Biochemist: The target is a coiled coil domain-containing protein from Candidatus Accumulibacter. Whether a mutation strengthens, weakens or leaves binding alone is judged by computation here, and the structures are computed too; nothing is measured.
Target sequence: MSLKETKDAYIGKLKLQLDEWSADLDAIEAKARQADVEFKEKYQAKAEELRYQKTLAQGRINALQEAADDAWEELRNGSESIWGTVRQTFADAKAKFANK
Starting binder, the first reference: SDRRAIRRAFRRFMRAFRRAFGGRNRTVRRHFEDAYERAMRRGRRHHLLDLSPGVDAMLDIIDHALEDGVNRRRLRRARAALLALRRAVRRALR

A model of the two together, with the target as the first chain:
Amino acid sequence: MSLKETKDAYIGKLKLQLDEWSADLDAIEAKARQADVEFKEKYQAKAEELRYQKTLAQGRINALQEAADDAWEELRNGSESIWGTVRQTFADAKAKFANK
Amino acid sequence: SDRRAIRRAFRRFMRAFRRAFGGRNRTVRRHFEDAYERAMRRGRRHHLLDLSPGVDAMLDIIDHALEDGVNRRRLRRARAALLALRRAVRRALR
């Protein structure tokens, strides 16, 4: 099994996850635009936090794609805290805001 | 050194950010501070790589706020300080 195939499979899974998070963010941003004054600031604050986390995730995916095959595993190992934080932030927002 | 330049630019940016936003965006500020602390404490390249997209995310926040037309002078100062931080981070990643 080649290192390129393992790297590509890992990045592919992250890109699919990023696509799901992008859709979640779009939904929350739409709610922020349509929200009554009472709820608007709350949705806007969450949208900004999610946008921050999505940008972090995209940046790490880009770095993994650009890494040489012999360096990507160190970047992968160092990425676990980012994925955990982004995943948790989107899960919390989805549970609280995206379906309401 | 690259670390000293990043530390100086980060401190300048955080002061400008607080002046422009006050208590707003506190959660994002905390995430960015945490990314900075990880990058500076551990010194590993991947932690510095995490800080770089955080800088881009903070730029998006500032640019969005500039569209509102309020606090433009303070926002422009924060933006300039952030661009200086971005330059310092990019230099360290070369």

Biochemist: Take Thr27Val first. Thr27 sits on the binder's second helix and packs against the target's Glu49. Does the Thr27Val variant lose affinity for the target?

Structural biologist: No, predicted affinity is about the same, so the reference stays as it is. Val27 packs on Glu49 just as Thr27 does. The two side chains are similar in size, which probably explains the small effect: the hydroxyl of Thr27 makes no hydrogen bond to the target in the model.

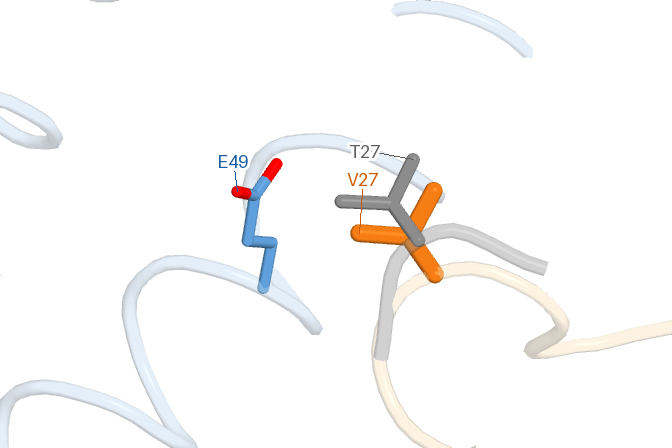
Close-up of Thr27Val, with the old side chain in gray, the new one in orange and the target's Glu49 in blue. These views use one predicted model apiece and draw its polar contacts as dashes; the text follows the consensus of the predictions, so the two can differ.

Biochemist: Next, a double mutant: Phe32Val on helix 2 with Leu49Lys on helix 3. Phe32 packs on the target's Tyr52, while Leu49 has no steady contact with the target. I was wondering whether you might tell me if this pair makes a weaker binder.

Structural biologist: Yes, a weaker binder is predicted, and the reference is kept. The model doesn't settle on a reliable placement, so no new contacts can be read. Valine lacks the aromatic ring that Phe32 offers Tyr52, and lysine adds a charge; either could hurt, and the pair can't be separated.

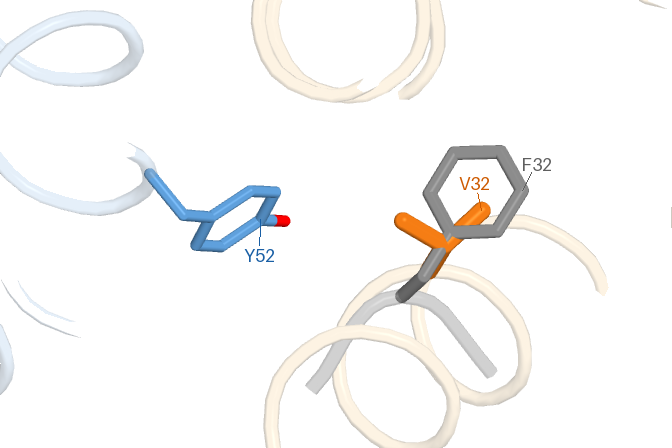
Close-up of Phe32Val, with the target's Tyr52.

Biochemist: His46Asp, on helix 3. His46 only grazes the target's Arg60 and Leu75. Up, down, or flat: predicted binding after His46Asp?

Structural biologist: Flat, and the reference doesn't change. Asp46 has no lasting contact with the target. Since His46 touches so little here, there is probably little to lose.

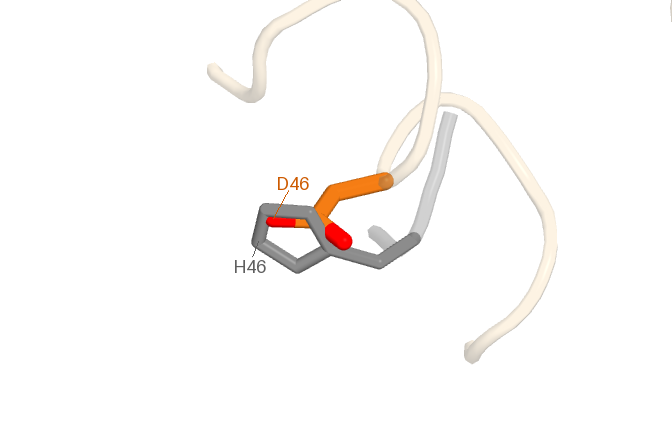
Close-up of His46Asp, with the old binder laid onto the new pose and no target residue near enough to be drawn.

Biochemist: Now Pro53Ala, also on helix 3. Pro53 packs on the target's Leu56 and Gly59. Does this mutant lose affinity?

Structural biologist: No, it is predicted to gain affinity, and it becomes the reference, so Ala53 is carried forward. Ala53 keeps the packing on Leu56 but gives up Gly59. Elsewhere, the binder's Asn25 gains a hydrogen bond to the target's Glu48. That added polar contact may help, though the contacts don't fully explain the gain.

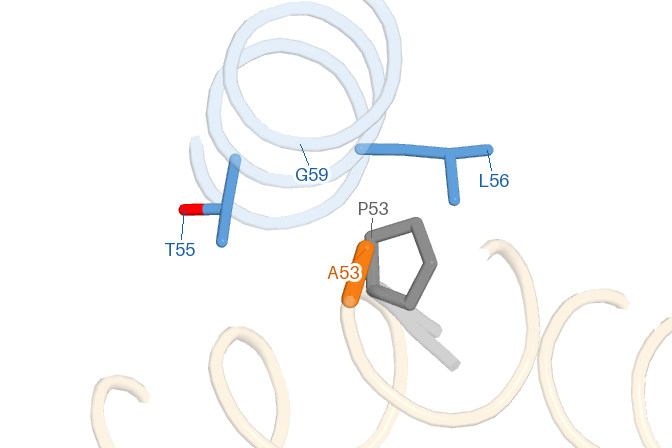
Close-up of Pro53Ala, with the target's Thr55, Leu56 and Gly59.

Biochemist: Asp50Gln, in that new reference. Asp50 forms a salt bridge with the target's Arg60. Is the mutant a weaker binder?

Structural biologist: It is expected to be weaker, so Asp50 stays. Gln50 hydrogen-bonds to the backbone of the target's Gly78 and packs on Ile82, but Ala53 loses its packing on Leu56. Glutamine is neutral and can't replace the salt bridge, which is a likely part of the cost.

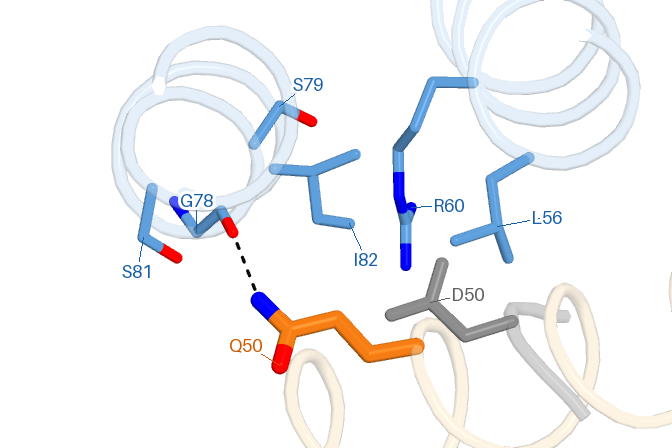
Close-up of Asp50Gln, with the target's Leu56, Arg60, Gly78, Ser79, Ser81 and Ile82.

Biochemist: A triple mutant: Val28Ala on helix 2, with Asp50Asn and Ala57Ser on helix 3. Val28 packs on the target's Glu48, Glu49 and Tyr52; Asp50 pairs with Arg60; Ala57 packs on Tyr52 and Thr55. Up, down, or flat?

Structural biologist: Far down, by prediction, and the reference holds. The modelled complex is too uncertain to give new contacts. Alanine offers less surface than valine, and asparagine has no charge for Arg60, so both are plausible causes, but nothing here isolates any of the three.

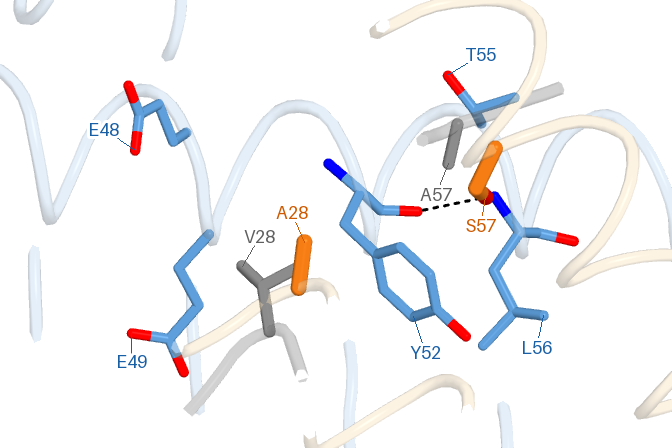
Close-up of Ala57Ser and Val28Ala, with the target's Glu48, Glu49, Tyr52, Thr55 and Leu56.

Biochemist: Gly54Ala with Asp60Ser, both on helix 3. Gly54 lightly touches the target's Tyr52 and Leu56. Asp60 packs on the target's Arg51 and forms a salt bridge with it. Does the double mutant lose affinity?

Structural biologist: No, a large gain is predicted, and both mutations enter the reference. Ala54 touches the same two residues as lightly as before. Ser60 hydrogen-bonds to Thr55 and packs on it. Around them, Ala57 now also packs on Leu56, Ile61 packs on Arg51, and His64 hydrogen-bonds to Glu48, while Asn25 loses its bond to Glu48. The wider set of contacts may outweigh the lost salt bridge, but credit can't be split between the two mutations.

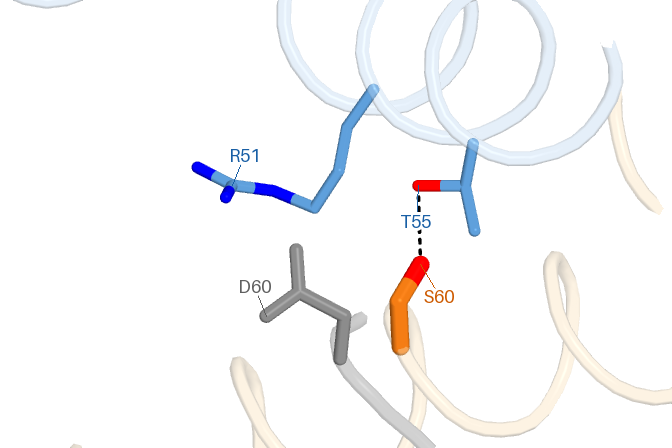
Close-up of Asp60Ser, with the target's Arg51 and Thr55.

Biochemist: In this changed setting, Asp50Gln once more. Asp50 still pairs with the target's Arg60 and now packs on Ile82 as well. Would you call the mutant a weaker binder?

Structural biologist: Weaker, according to the prediction, and Asp50 is retained. Gln50 keeps the packing on Ile82 but not the salt bridge, and the binder's His46 loses its packing on Gly78. The missing charge is again the likeliest reason.

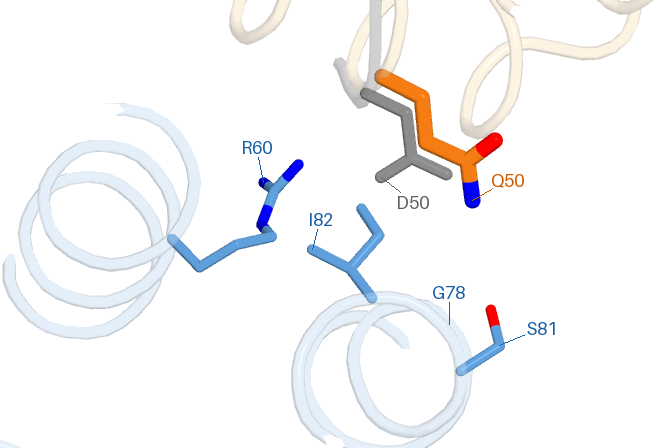
Close-up of Asp50Gln in the newer reference, with the target's Arg60, Gly78, Ser81 and Ile82.

Biochemist: His31Val on helix 2 with Ser60Phe on helix 3. His31 hydrogen-bonds to the target's Glu49 and Gln53 and packs on Tyr52. Ser60 hydrogen-bonds to Thr55 and packs on it. Up, down, or flat?

Structural biologist: Down, and by a wide margin in the predictions; the reference is unchanged. No dependable pose emerges. Neither valine nor phenylalanine has a side chain that can hydrogen-bond, so polar contacts are probably lost at both positions, though their shares are unknown.

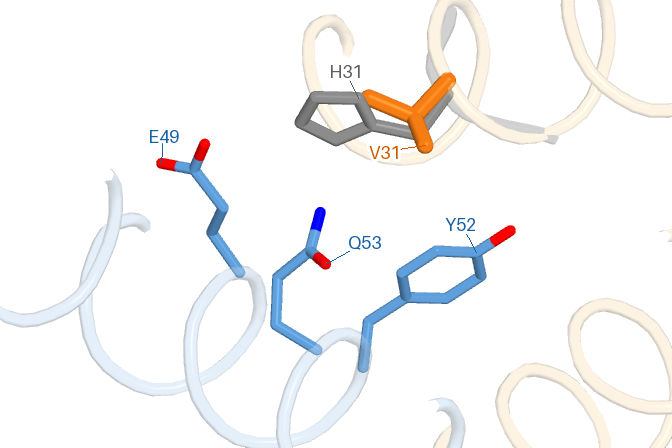
Close-up of His31Val, with the variant laid onto the earlier design's pose and the target's Glu49, Tyr52 and Gln53.

Biochemist: Arg7Thr on helix 1, Val28Ala on helix 2 and His46Asp on helix 3, together. Arg7 has no steady contact with the target, Val28 packs on Glu49 and Tyr52, and His46 packs on Gly78. Does this triple mutant lose affinity?

Structural biologist: Yes, a great deal of affinity is lost in the prediction, and the reference stays. Ala28 keeps Tyr52 but not Glu49, Asp46 makes no steady contact, and Thr7 makes none either. The binder also shifts on the target: His31 loses its bond to Gln53, Asp50 its packing on Ile82, and Ser60 its bond to Thr55. The smaller side chain at 28 may contribute, but the mutations aren't separated.

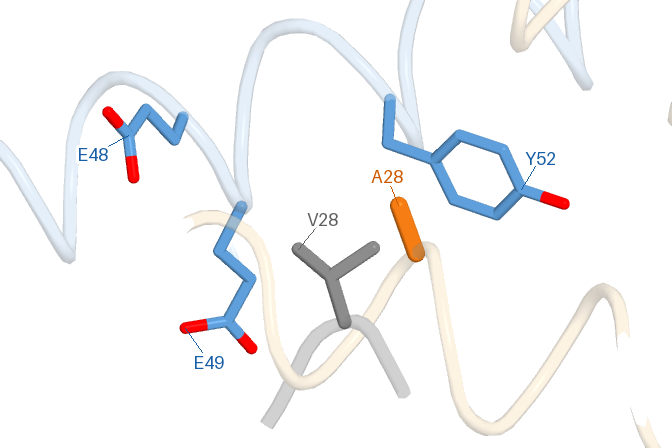
Close-up of Val28Ala, with the target's Glu48, Glu49 and Tyr52.

Biochemist: Three on helix 3: Leu49Glu, Asp56Tyr and Met58Trp. Leu49 now packs on the target's Leu75, Asp56 brushes Thr55, and Met58 brushes Tyr52. I'd like to know whether this combination binds more weakly.

Structural biologist: Much more weakly, if the prediction holds, so none is kept. The pose is unreliable, and no new contacts can be named. A charged glutamate is a poor match for the greasy Leu75, which may be one cause; the two bulky aromatics could be others.

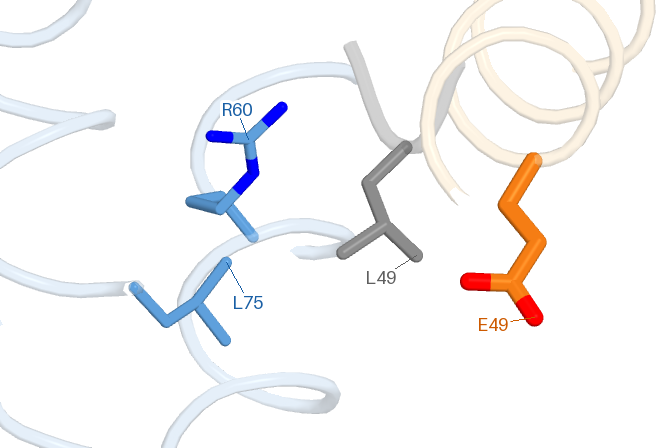
Close-up of Leu49Glu, with the target's Arg60 and Leu75.

Biochemist: Asn25Phe, in the loop before helix 2, with Leu49Phe and Ser60Ala on helix 3. Asn25 lightly touches the target's Glu48, Leu49 packs on Leu75, and Ser60 bonds to and packs on Thr55. Up, down, or flat?

Structural biologist: Sharply down, as modelled, and the reference remains. Phe25 packs on Ala45 and Glu48, and Phe49 still packs on Leu75. Ala60 packs on Thr55 but can't hydrogen-bond to it through its side chain, and His31 loses its bond to Gln53. Those lost polar contacts may matter more than the added packing, but the three mutations come as a set.

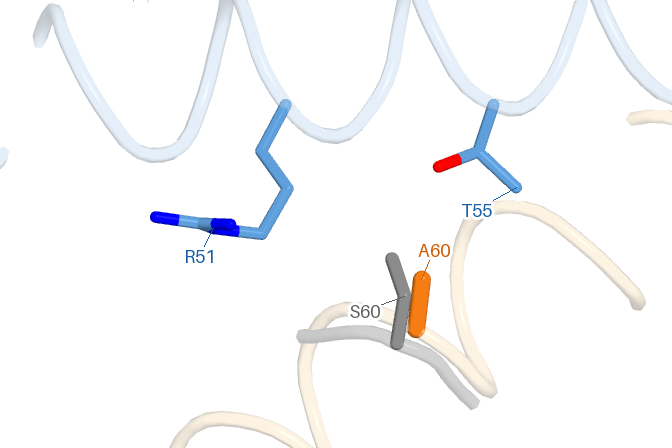
Close-up of Ser60Ala, with the target's Arg51 and Thr55.

Biochemist: Ala54Ser and His64Val, both on helix 3. Ala54 lightly touches the target's Tyr52 and Leu56. His64 hydrogen-bonds to Glu48 and Arg51 and packs on Arg51. Does the pair cost affinity?

Structural biologist: It does, by prediction, and the reference is kept. Ser54 gains a hydrogen bond to Tyr52. Val64 still packs on Arg51 but makes neither of the histidine's bonds. Ala57 also loses Leu56, and Ser60 loses its bond to Thr55. The nonpolar valine is a likely contributor, though not a proven one.

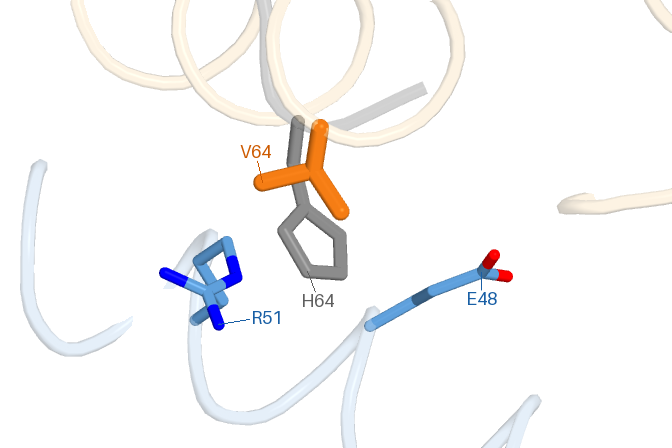
Close-up of His64Val, with the target's Glu48 and Arg51.

Biochemist: Leu49Phe, Asp50Ala and Met58Arg, all on helix 3. Leu49 packs on the target's Leu75, Asp50 pairs with Arg60 and packs on Ile82, and Met58 brushes Tyr52. Is this a weaker binder?

Structural biologist: A far weaker one is predicted, and the reference doesn't move. There is no trustworthy pose to read. Alanine removes the charge that faces Arg60, a plausible cost, but the effect of each mutation is hidden.

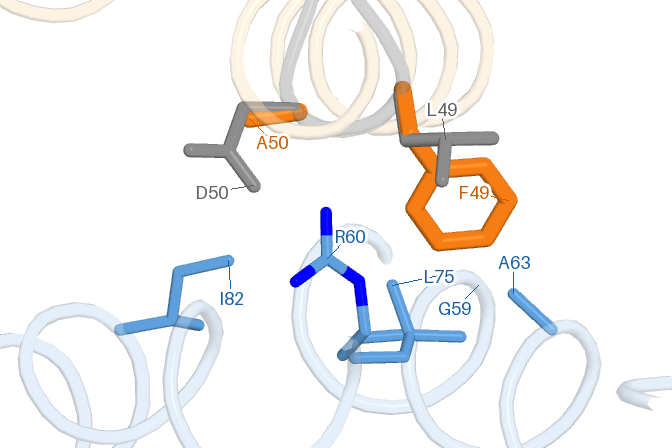
Close-up of Asp50Ala and Leu49Phe, with the variant laid onto the earlier design's pose and the target's Gly59, Arg60, Ala63, Leu75 and Ile82.

Biochemist: Leu49Phe, Asp50Gln and Ala53Leu on helix 3. Leu49 and Asp50 have the contacts just described, and Ala53 barely reaches the target's Leu56. Up, down, or flat?

Structural biologist: Up, with a large predicted gain, and all three mutations join the reference. Phe49 packs on Ala63, Leu75 and Ser79. Gln50 hydrogen-bonds to Ser81 and to the backbone of Gly78, and packs on Ile82. Leu53 packs on Gly59 and Arg60. The larger nonpolar side chains at 49 and 53 may make up for the lost salt bridge, but this mutant alone doesn't show which change matters.

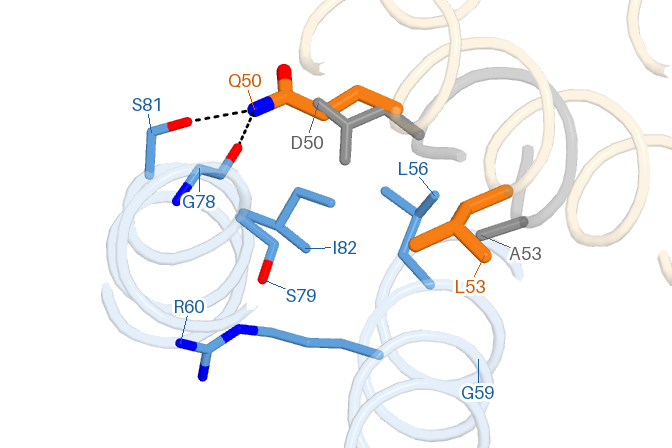
Close-up of Asp50Gln and Ala53Leu, with the target's Leu56, Gly59, Arg60, Gly78, Ser79, Ser81 and Ile82.

Biochemist: Phe49Ile, then, on its own. Phe49 packs on the target's Ala63, Leu75 and Ser79. Does the variant lose affinity?

Structural biologist: Yes, a loss is predicted, so Phe49 stays. Ile49 holds no steady contact with the target, and Gln50 loses its bond to Ser81. Isoleucine is smaller and has no aromatic ring, so it probably fills this site less well.

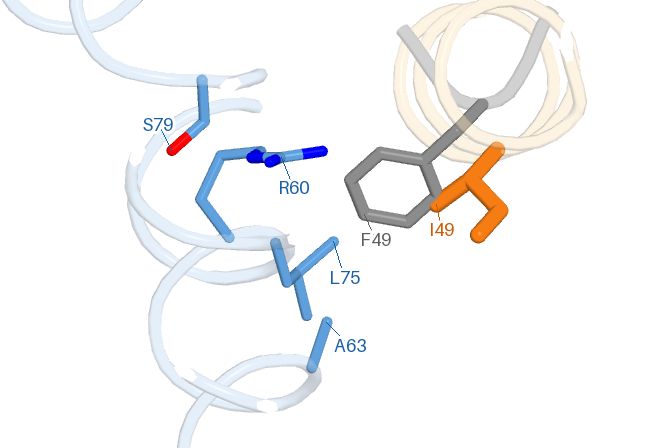
Close-up of Phe49Ile, with the target's Arg60, Ala63, Leu75 and Ser79.

Biochemist: Val28Ala and Phe32Val on helix 2, with Leu53Ile on helix 3. Val28 packs on the target's Glu49 and Tyr52, Phe32 brushes Tyr52, and Leu53 packs on Gly59 and Arg60. Is the triple mutant weaker?

Structural biologist: Much weaker, on the computed ranking, and the reference is unchanged. Ala28 keeps only Tyr52, Val32 still brushes it, and Ile53 makes only light contacts with Leu56, Gly59, Arg60 and Ala63. The binder's Arg24 gains a salt bridge with Glu48. His31 trades its bond to Glu49 for one to Tyr52 and packs on Leu56. Phe49 loses Ser79, and Gln50 loses Ser81. Reduced packing may outweigh the new polar contacts, but no single mutation can be blamed.

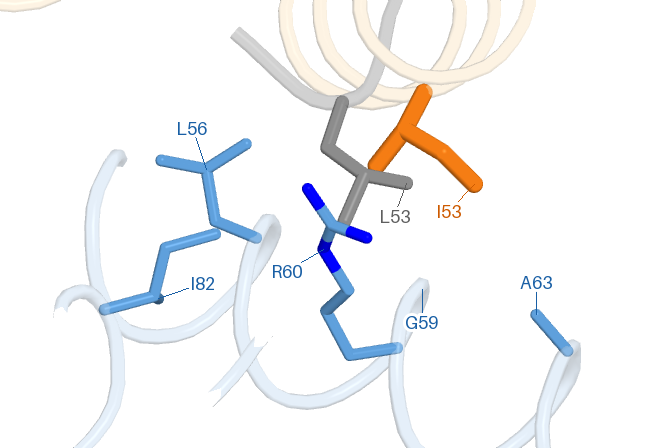
Close-up of Leu53Ile, with the target's Leu56, Gly59, Arg60, Ala63 and Ile82.

Biochemist: Leu53Asn alone. Leu53 packs on the target's Gly59 and Arg60. Up, down, or flat?

Structural biologist: Down, by a large predicted margin, and Leu53 is kept. Asn53 only skims Leu56, and Phe49 loses its packing on Ala63, Leu75 and Ser79. A polar side chain seems a poor substitute for leucine here, and the damage reaches its neighbor.

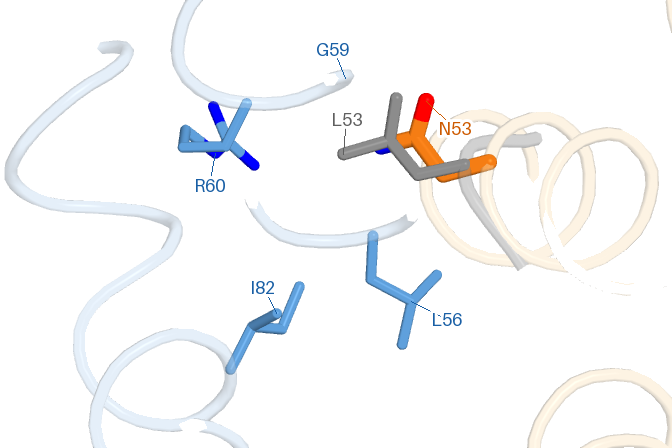
Close-up of Leu53Asn, with the target's Leu56, Gly59, Arg60 and Ile82.

Biochemist: Which binder stands as the best, then?

Structural biologist: The one carrying Leu49Phe, Asp50Gln, Pro53Leu, Gly54Ala and Asp60Ser relative to the start. It is predicted to bind far better than the starting binder, with a confidently modelled interface.
Best binder: SDRRAIRRAFRRFMRAFRRAFGGRNRTVRRHFEDAYERAMRRGRRHHLFQLSLAVDAMLSIIDHALEDGVNRRRLRRARAALLALRRAVRRALR

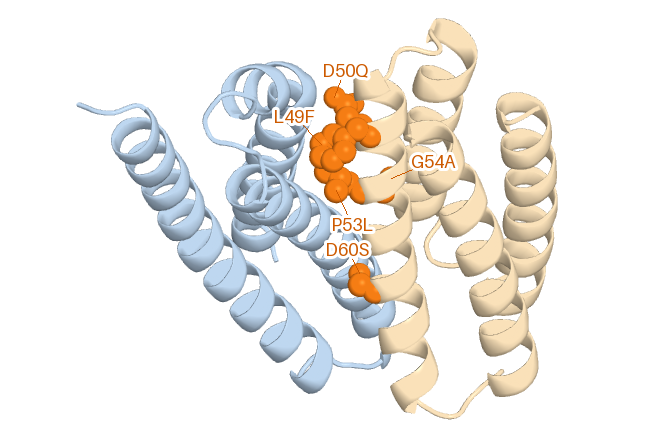
The whole final complex, with the target in pale blue, the binder in pale orange and the side chains that differ from the start as orange spheres.

Biochemist: So what does this target want from a binder?

Structural biologist: The predictions favor nonpolar bulk on helix 3. Position 49 favors phenylalanine against Ala63, Leu75 and Ser79, since isoleucine alone is worse. Position 53 favors leucine against Gly59 and Arg60; asparagine alone is much worse. Phe49 is no cure-all, because it also appears in two poor combinations.

Position 50 depends on its surroundings. Aspartate pairs with Arg60 and beats glutamine in two earlier references, yet glutamine belongs to the best binder, alongside Phe49 and Leu53.

Polar side chains suit the edges: His31 near Glu49 and Gln53, Ser60 at Thr55, and His64 near Glu48 and Arg51. Nonpolar replacements there appear only in losing combinations, so that lesson is tentative. So is the case for keeping Val28 and Phe32 beside Tyr52, as their smaller replacements were never tried alone. Position 27 is tolerant, with threonine and valine about equal.

What the predictions advise against is a polar residue at 53 or a smaller one at 49, and, less certainly, a charge at 49.